Researcher: A tyrosine at the very end of the chain offers an aromatic ring at this site on the ribonuclease P protein component from Alphaproteobacteria. The binder is a nanobody, numbered sequentially rather than by an antibody scheme.

The target is: MIKNGDTVDKKKFLLEKITKHADYAEMKKGYKISTPGFILQGKPRTDDNLINLNVARYGITCSKRIGNAVRRNRAKRRLRSLVANILPSSGLKGWDYVLIGKINSTENLPFHILKEDLTAALTKMYHRTDKEIEKY

The starting binder is: QVQLQESGGGLVQAGGSLRLSCAASGSTFSILRMGWYRQAPGKEREFVAAIGLFGSTNYADSVKGRFTISRDNAKNTVYLQMNSLKPEDTAVYYCAVNWGRRGEYEYWGQGTQVTVSS

The two are predicted to dock like this:
Amino acid sequence: MIKNGDTVDKKKFLLEKITKHADYAEMKKGYKISTPGFILQGKPRTDDNLINLNVARYGITCSKRIGNAVRRNRAKRRLRSLVANILPSSGLKGWDYVLIGKINSTENLPFHILKEDLTAALTKMYHRTDKEIEKY
Amino acid sequence: QVQLQESGGGLVQAGGSLRLSCAASGSTFSILRMGWYRQAPGKEREFVAAIGLFGSTNYADSVKGRFTISRDNAKNTVYLQMNSLKPEDTAVYYCAVNWGRRGEYEYWGQGTQVTVSS
């Protein structure tokens, strides 16, 4: 039974950018899933003082091997759009994610394929954490 | 900061049942593992059961077939259905959770007493 007059609290998914080099370096300790159009790194943040655990964070890396500045910037834009489209519904609060661009495919795969691949990669990554429960 | 509140403990006759609950409050982050441990007087704390975010479970051999762990992710609450209770199940039962590193529980509850009489 719902009380009249109560306002339903709506929690928005907060997504912030990873800015510190050390936090990018810490992604090596997490999970890694390769897709045709990018590599996904993800890890939960541990109990770090002062870190807001109510947000997910993201980072994007596109190396010079992708191509010239115009090509790298296009790859970065596509990955930023991908993050904005997928993480609000499929990301986990308290997690960090980094997407690493790949030569040609980040720029050139259809965007709907990138979306499907990120969703599947996140699901695979999360199920890996549950397999660790099975090992105890 | 995460707070854990256990409930559902009590006194029960051997062969009876209890259902423990543990709600994680003060947290909006995704909890990767929730579990139950127990400690009888003079003994070390021992593992009882754990459940992952997507429902994988693990049980101590001494409780398999009698205890069932479950969770409600929307409420960040874990449950332990304890059936066919034995006097040796008498202990303080602790809820534990983590959201981080594999193999570590970062927060623990205060415990709830379960006493099984013969």

Modeller: Every structure and effect here is computed, coming from predictions of the interface rather than from measurements. That tyrosine, Y136, lies against binder F47 and N58. CDR2 hydrogen-bonds to D130 on the target's C-terminal helix, while CDR1 reaches both that helix and the target loops around L53 and K93.

Researcher: The first step is Y105F in CDR3, where the binder's tyrosine has no lasting target contact. Does it improve predicted complementarity at the interface?

Modeller: Yes, predicted binding improves. F105 packs against target Y136, which binder R33 now touches too. Binder N58 hydrogen-bonds to that tyrosine's backbone, and binder A50 meets target I133. Removing the hydroxyl probably lets the rings settle together. Y105F enters the running best.

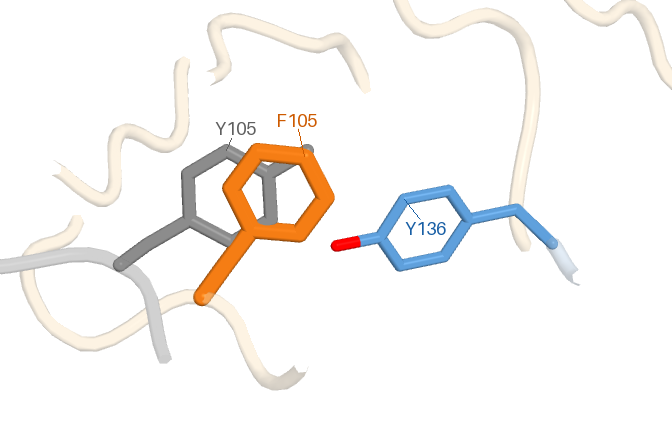
Y105F beside target Y136, with the old side chain gray, the new one orange and the target's residues blue. In every panel, a dashed line is a polar contact in that particular model; some don't hold up in repeat predictions, and the text doesn't count them.

Researcher: W99R replaces a CDR3 tryptophan that grazes target P44, R45 and D47. Is modelled binding gained or reduced?

Modeller: Reduced, in the prediction. R99 only brushes target P44 and L53. CDR1 gains hydrogen bonds to the target backbone, but the new R33 and A50 packing goes, as does a bond from binder S56 to target D130. In this background the losses seem to outweigh the gains, so W99 stays.

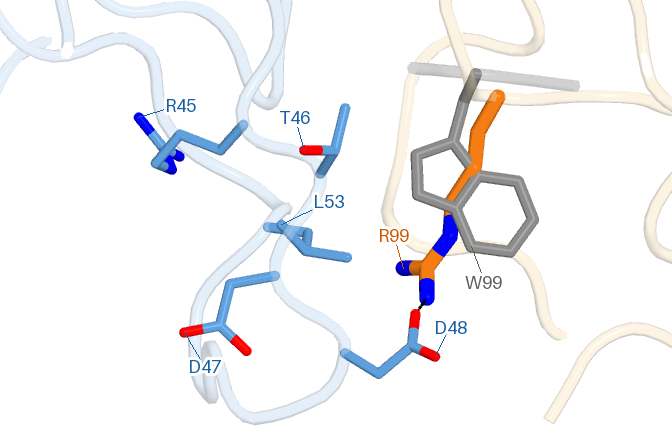
W99R with target R45, T46, D47, D48 and L53.

Researcher: F54 in CDR2 rests against target Y126 and D130, and its backbone bonds to D130. True or false: F54Y would cost some predicted binding.

Modeller: True, predicted binding is lost, and the mutation is dropped. The binder cannot be placed reliably, so its new contacts are unknown. Perhaps the added hydroxyl is hard to accommodate against the helix.

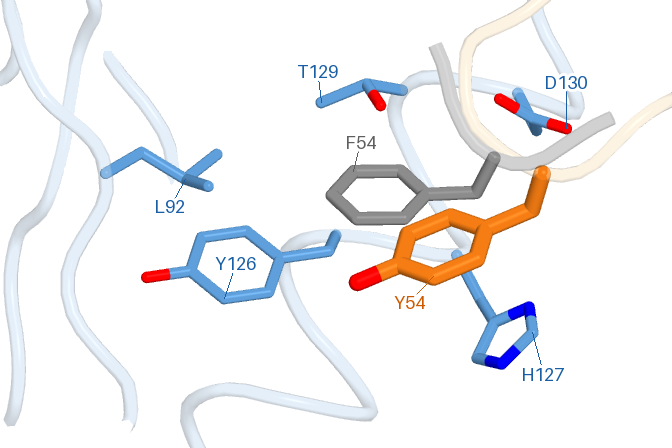
F54Y among target L92, Y126, H127, T129 and D130.

Researcher: G100 in CDR3 lightly touches target P44 and T46. Does G100V improve the modelled fit?

Modeller: No, computed binding worsens, with no dependable arrangement of the complex. Branched valine may restrict a loop shape that glycine allows. G100 remains.

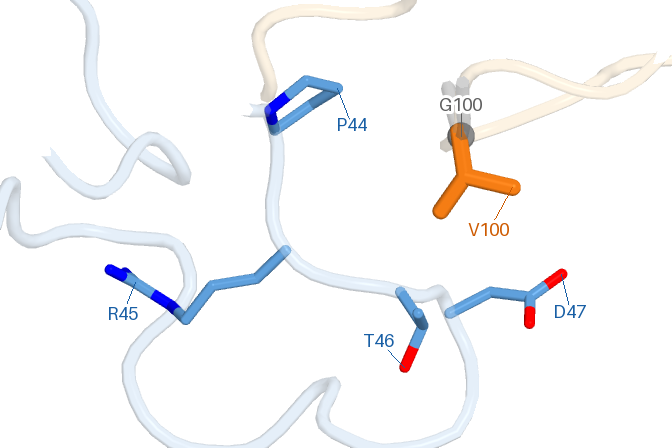
G100V near target P44, R45, T46 and D47.

Researcher: Y107Q changes a CDR3 residue with no consistent hold on the target. Is predicted binding gained or reduced?

Modeller: Predicted binding is reduced, so Y107 stays. Glutamine makes no lasting contact either, which leaves the decline unexplained by contacts.

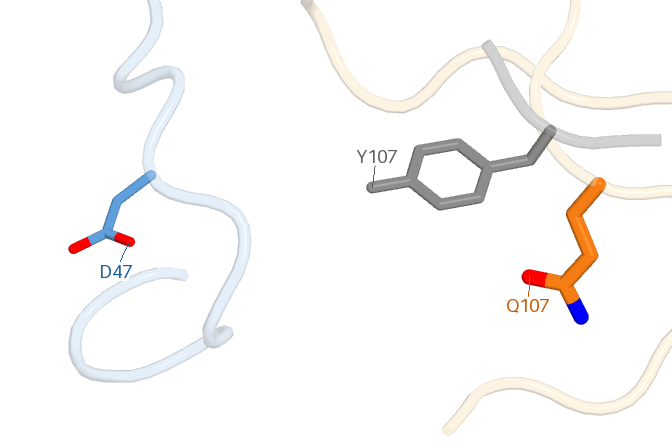
Y107Q with target D47.

Researcher: F29 in CDR1 leans on target L53. True or false: F29N would weaken modelled binding.

Modeller: True, and the predicted loss is large. The binder no longer has a well-defined position. A small polar amide probably cannot replace the hydrophobic contact between ring and leucine. The running best keeps F29.

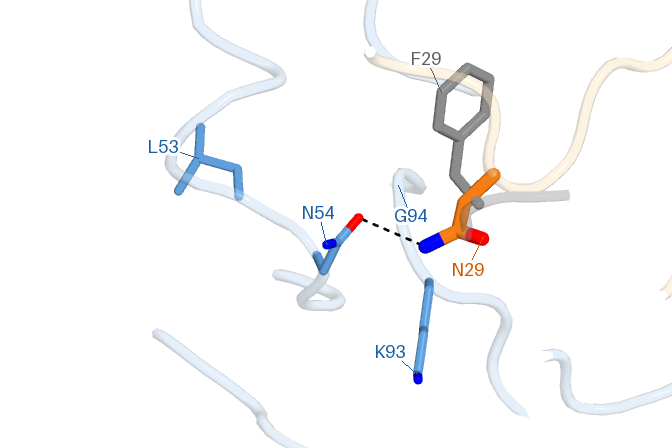
F29N beside target L53, N54, K93 and G94.

Researcher: R101 in CDR3 has no regular partner on the target. Does R101Y improve predicted complementarity?

Modeller: No, predicted binding worsens sharply, and R101 is kept. The variant's placement is too uncertain for contacts to explain why. Arginine might support the loop's shape or the overall charge balance, but that is conjecture.

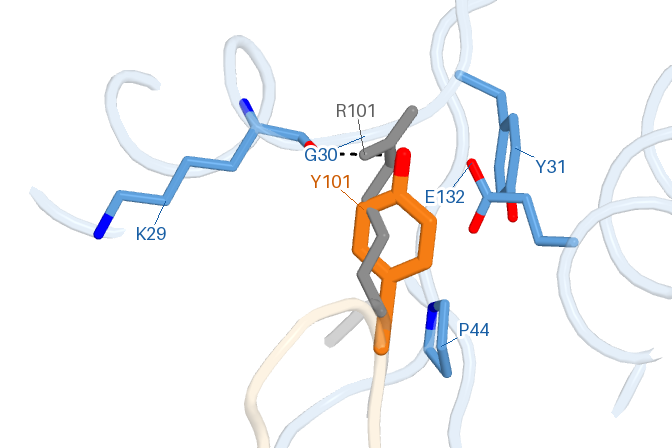
R101Y with target K29, G30, Y31, P44 and E132.

Researcher: G55 in CDR2 hydrogen-bonds through its backbone to target D130. Is computed binding gained or reduced with G55F?

Modeller: Reduced, as modelled. The backbone bond survives, but the ring finds no packing partner, and binder N58 loses its bond to the backbone of target Y136. The bulk may nudge CDR2 out of position. G55 stays.

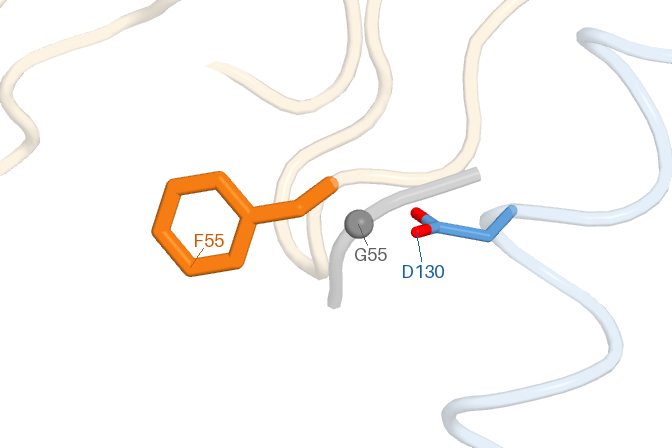
G55F next to target D130.

Researcher: R33 in CDR1 forms a salt bridge with target E132 and packs against I133 and Y136. True or false: R33H would cost some predicted binding.

Modeller: False; it gains predicted binding. H33 packs against all three and hydrogen-bonds to target Y136 and the T129 backbone. Binder N98 also bonds to Y136, though binder L53 leaves target L92. The compact polar ring appears to fit well enough to repay the lost salt bridge. R33H is carried forward.

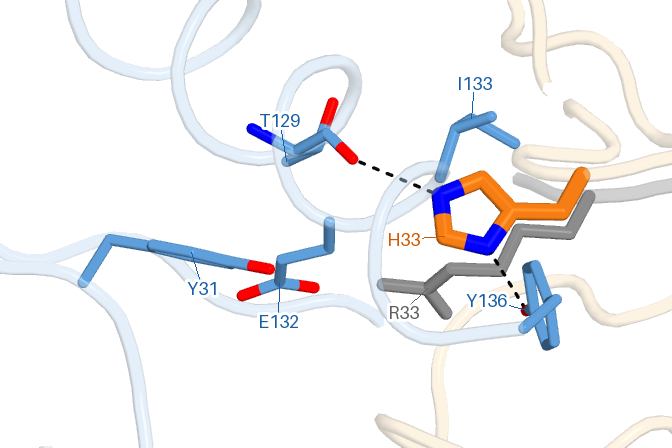
R33H among target Y31, T129, E132, I133 and Y136.

Researcher: F54M alters the CDR2 phenylalanine, which still lies on target Y126 and D130. Does it improve the modelled fit?

Modeller: Yes, expected binding improves. M54 keeps those contacts and the backbone bond while also reaching target H127, and binder L53 now meets target Y126. A flexible hydrophobic chain probably follows the helix surface better than either aromatic ring. The running best becomes Y105F+R33H+F54M.

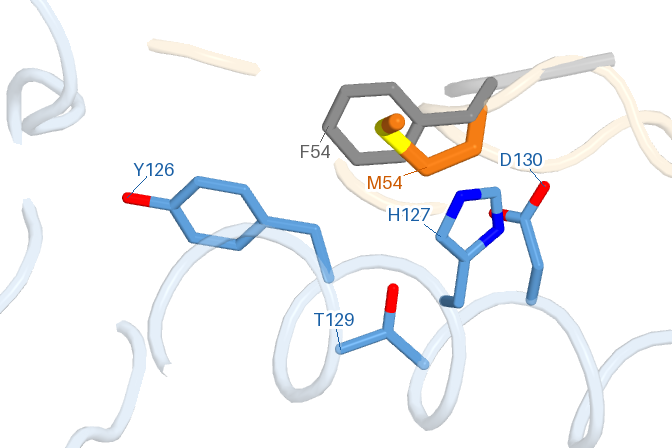
F54M against target Y126, H127, T129 and D130.

Researcher: G55N puts an amide on the CDR2 glycine whose backbone bonds to target D130. Is predicted binding gained or reduced?

Modeller: Neither; the prediction is about the same. N55 makes that backbone bond and adds nothing. The position seems to tolerate a small polar group better than a bulky ring. The running best retains glycine.

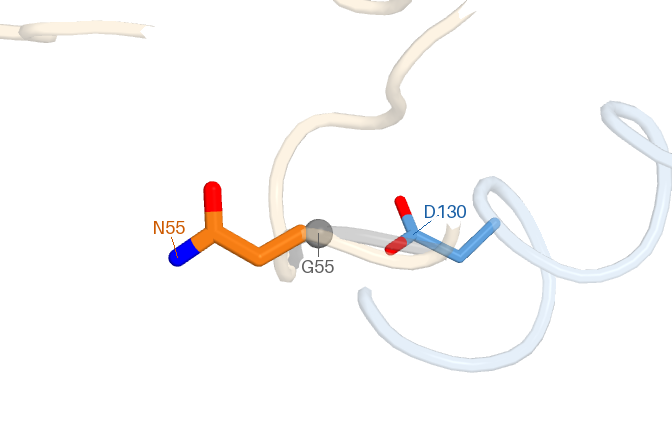
G55N next to target D130.

Researcher: G26 in CDR1 makes no persistent target contact. True or false: G26A would weaken computed binding.

Modeller: False; computed binding is roughly retained. Alanine also stays off the target. Binder T28 loses its hydrogen bond to target N54, and binder F29 its contact with target K93, suggesting that neither contact is decisive. The mutation is not adopted.

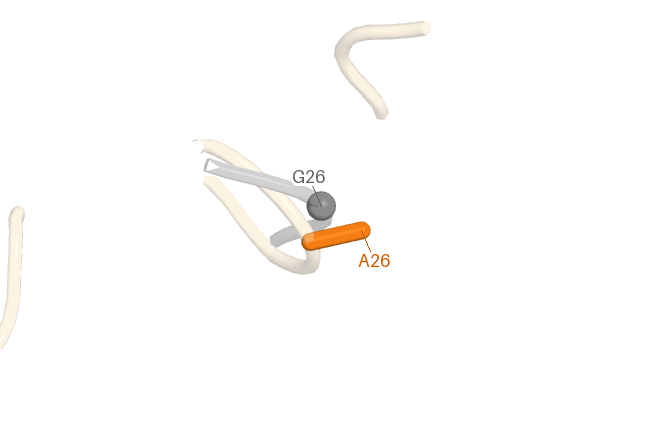
G26A, with the old binder laid onto the new pose and no target residue close enough to draw.

Researcher: N98 in CDR3 hydrogen-bonds to target Y136. Does N98R improve predicted complementarity?

Modeller: No, predicted binding is essentially unchanged. R98 trades that bond for a salt bridge with target E132, and binder W99 gains packing against target R45 and T46. The exchange appears to come out even, and N98 stays.

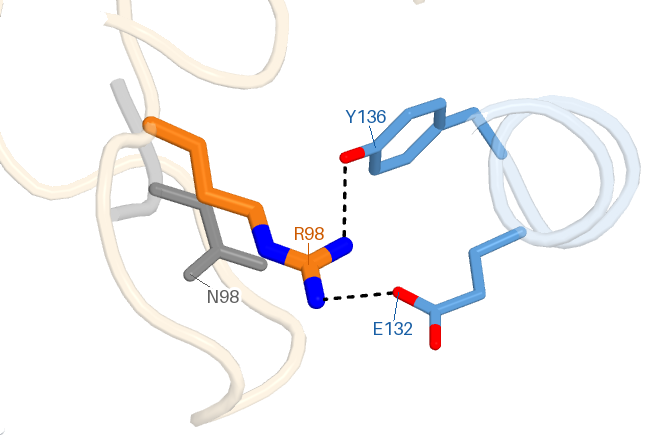
N98R with target E132 and Y136.

Researcher: G52 in CDR2 just skims target D130 and I133. Is modelled binding gained or reduced with G52A?

Modeller: Modelled binding is reduced, although alanine packs against both residues. The contacts alone don't explain that; the methyl may crowd the loop where it approaches the helix. G52 is kept.

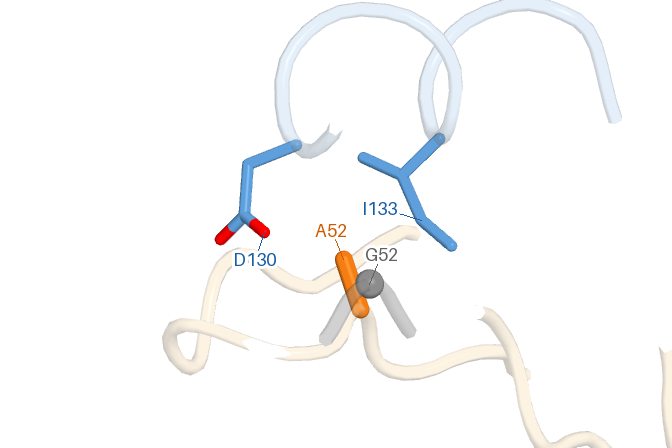
G52A beside target D130 and I133.

Researcher: M54 in CDR2 contacts target Y126, H127 and D130. True or false: M54I would cost some predicted binding.

Modeller: True, predicted binding falls. Isoleucine keeps the same partners and backbone bond. Binder R102 gains a salt bridge with target E132, while binder F29 parts from target K93. These shifts give no clear cause, but a branched chain may, like the rings, adapt to the helix less readily. Methionine stays.

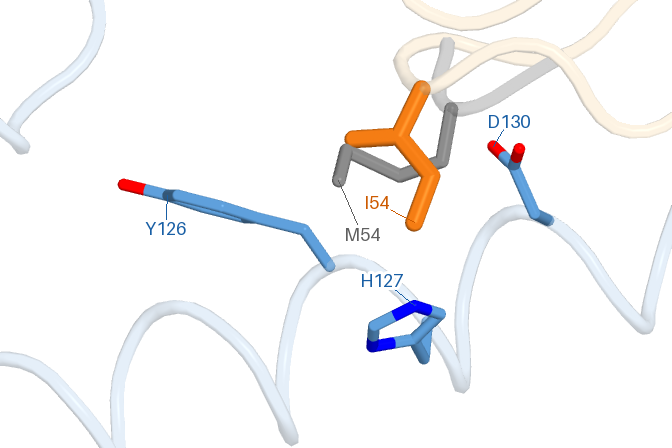
M54I against target Y126, H127 and D130.

Researcher: This step tries W99R on Y105F+R33H+F54M, where the CDR3 tryptophan rests on target L53. Does it improve the modelled fit?

Modeller: Yes, predicted binding improves. R99 keeps that packing, hydrogen-bonds to the backbone of target R45, and bonds through its own backbone to target W95. Binder R102 gains a salt bridge with target E132, which binder H33 stops touching. Binder T28 now packs against target N54 instead of bonding to it, and binder F29 leaves target K93.

Since this mutation was unfavorable before R33H+F54M, those changes probably seat the binder so that arginine can reach its partners, though neither can be credited alone. W99R is kept.

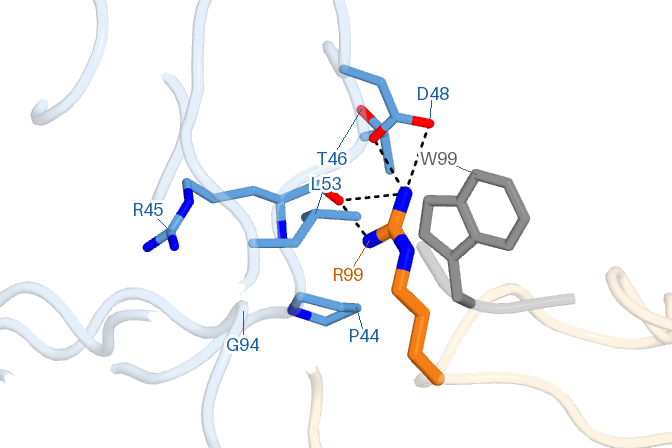
W99R with target P44, R45, T46, D48, L53 and G94.

Researcher: Which design is best overall?

Modeller: It is Y105F+R33H+F54M+W99R, with far better predicted binding than the start and a confidently modelled interface.

Its sequence is: QVQLQESGGGLVQAGGSLRLSCAASGSTFSILHMGWYRQAPGKEREFVAAIGLMGSTNYADSVKGRFTISRDNAKNTVYLQMNSLKPEDTAVYYCAVNRGRRGEFEYWGQGTQVTVSS

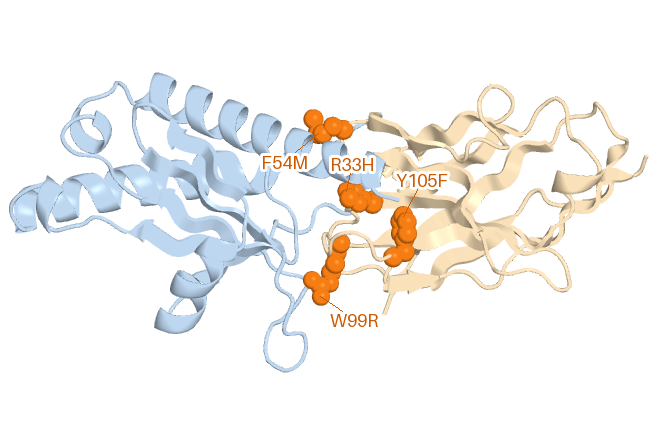
The whole final complex, with the target pale blue, the binder pale orange and the side chains changed by Y105F+R33H+F54M+W99R as orange spheres.

Researcher: What does this target want from a binder?

Modeller: The predictions favor a close fit around its C-terminal helix and Y136. On the binder, that means a compact hydrogen-bonding ring at 33 and a nonpolar ring at 105, joining F47, A50 and N98 around the tyrosine. Position 54 does best with a flexible, unbranched hydrophobic chain, while the backbone from 53 to 56 holds target D130. Against target L53, the predictions favor phenylalanine at binder 29 and arginine at 99, the latter only with H33 and M54 present among the backgrounds tried.

They disfavor a small polar residue at binder 29, tyrosine or isoleucine at 54, a bulky ring at 55, and replacing the glycines at 52 and 100 with alanine and valine respectively. Binder R101 and Y107 are also worth keeping, since a residue without a lasting target contact can still matter to predicted binding.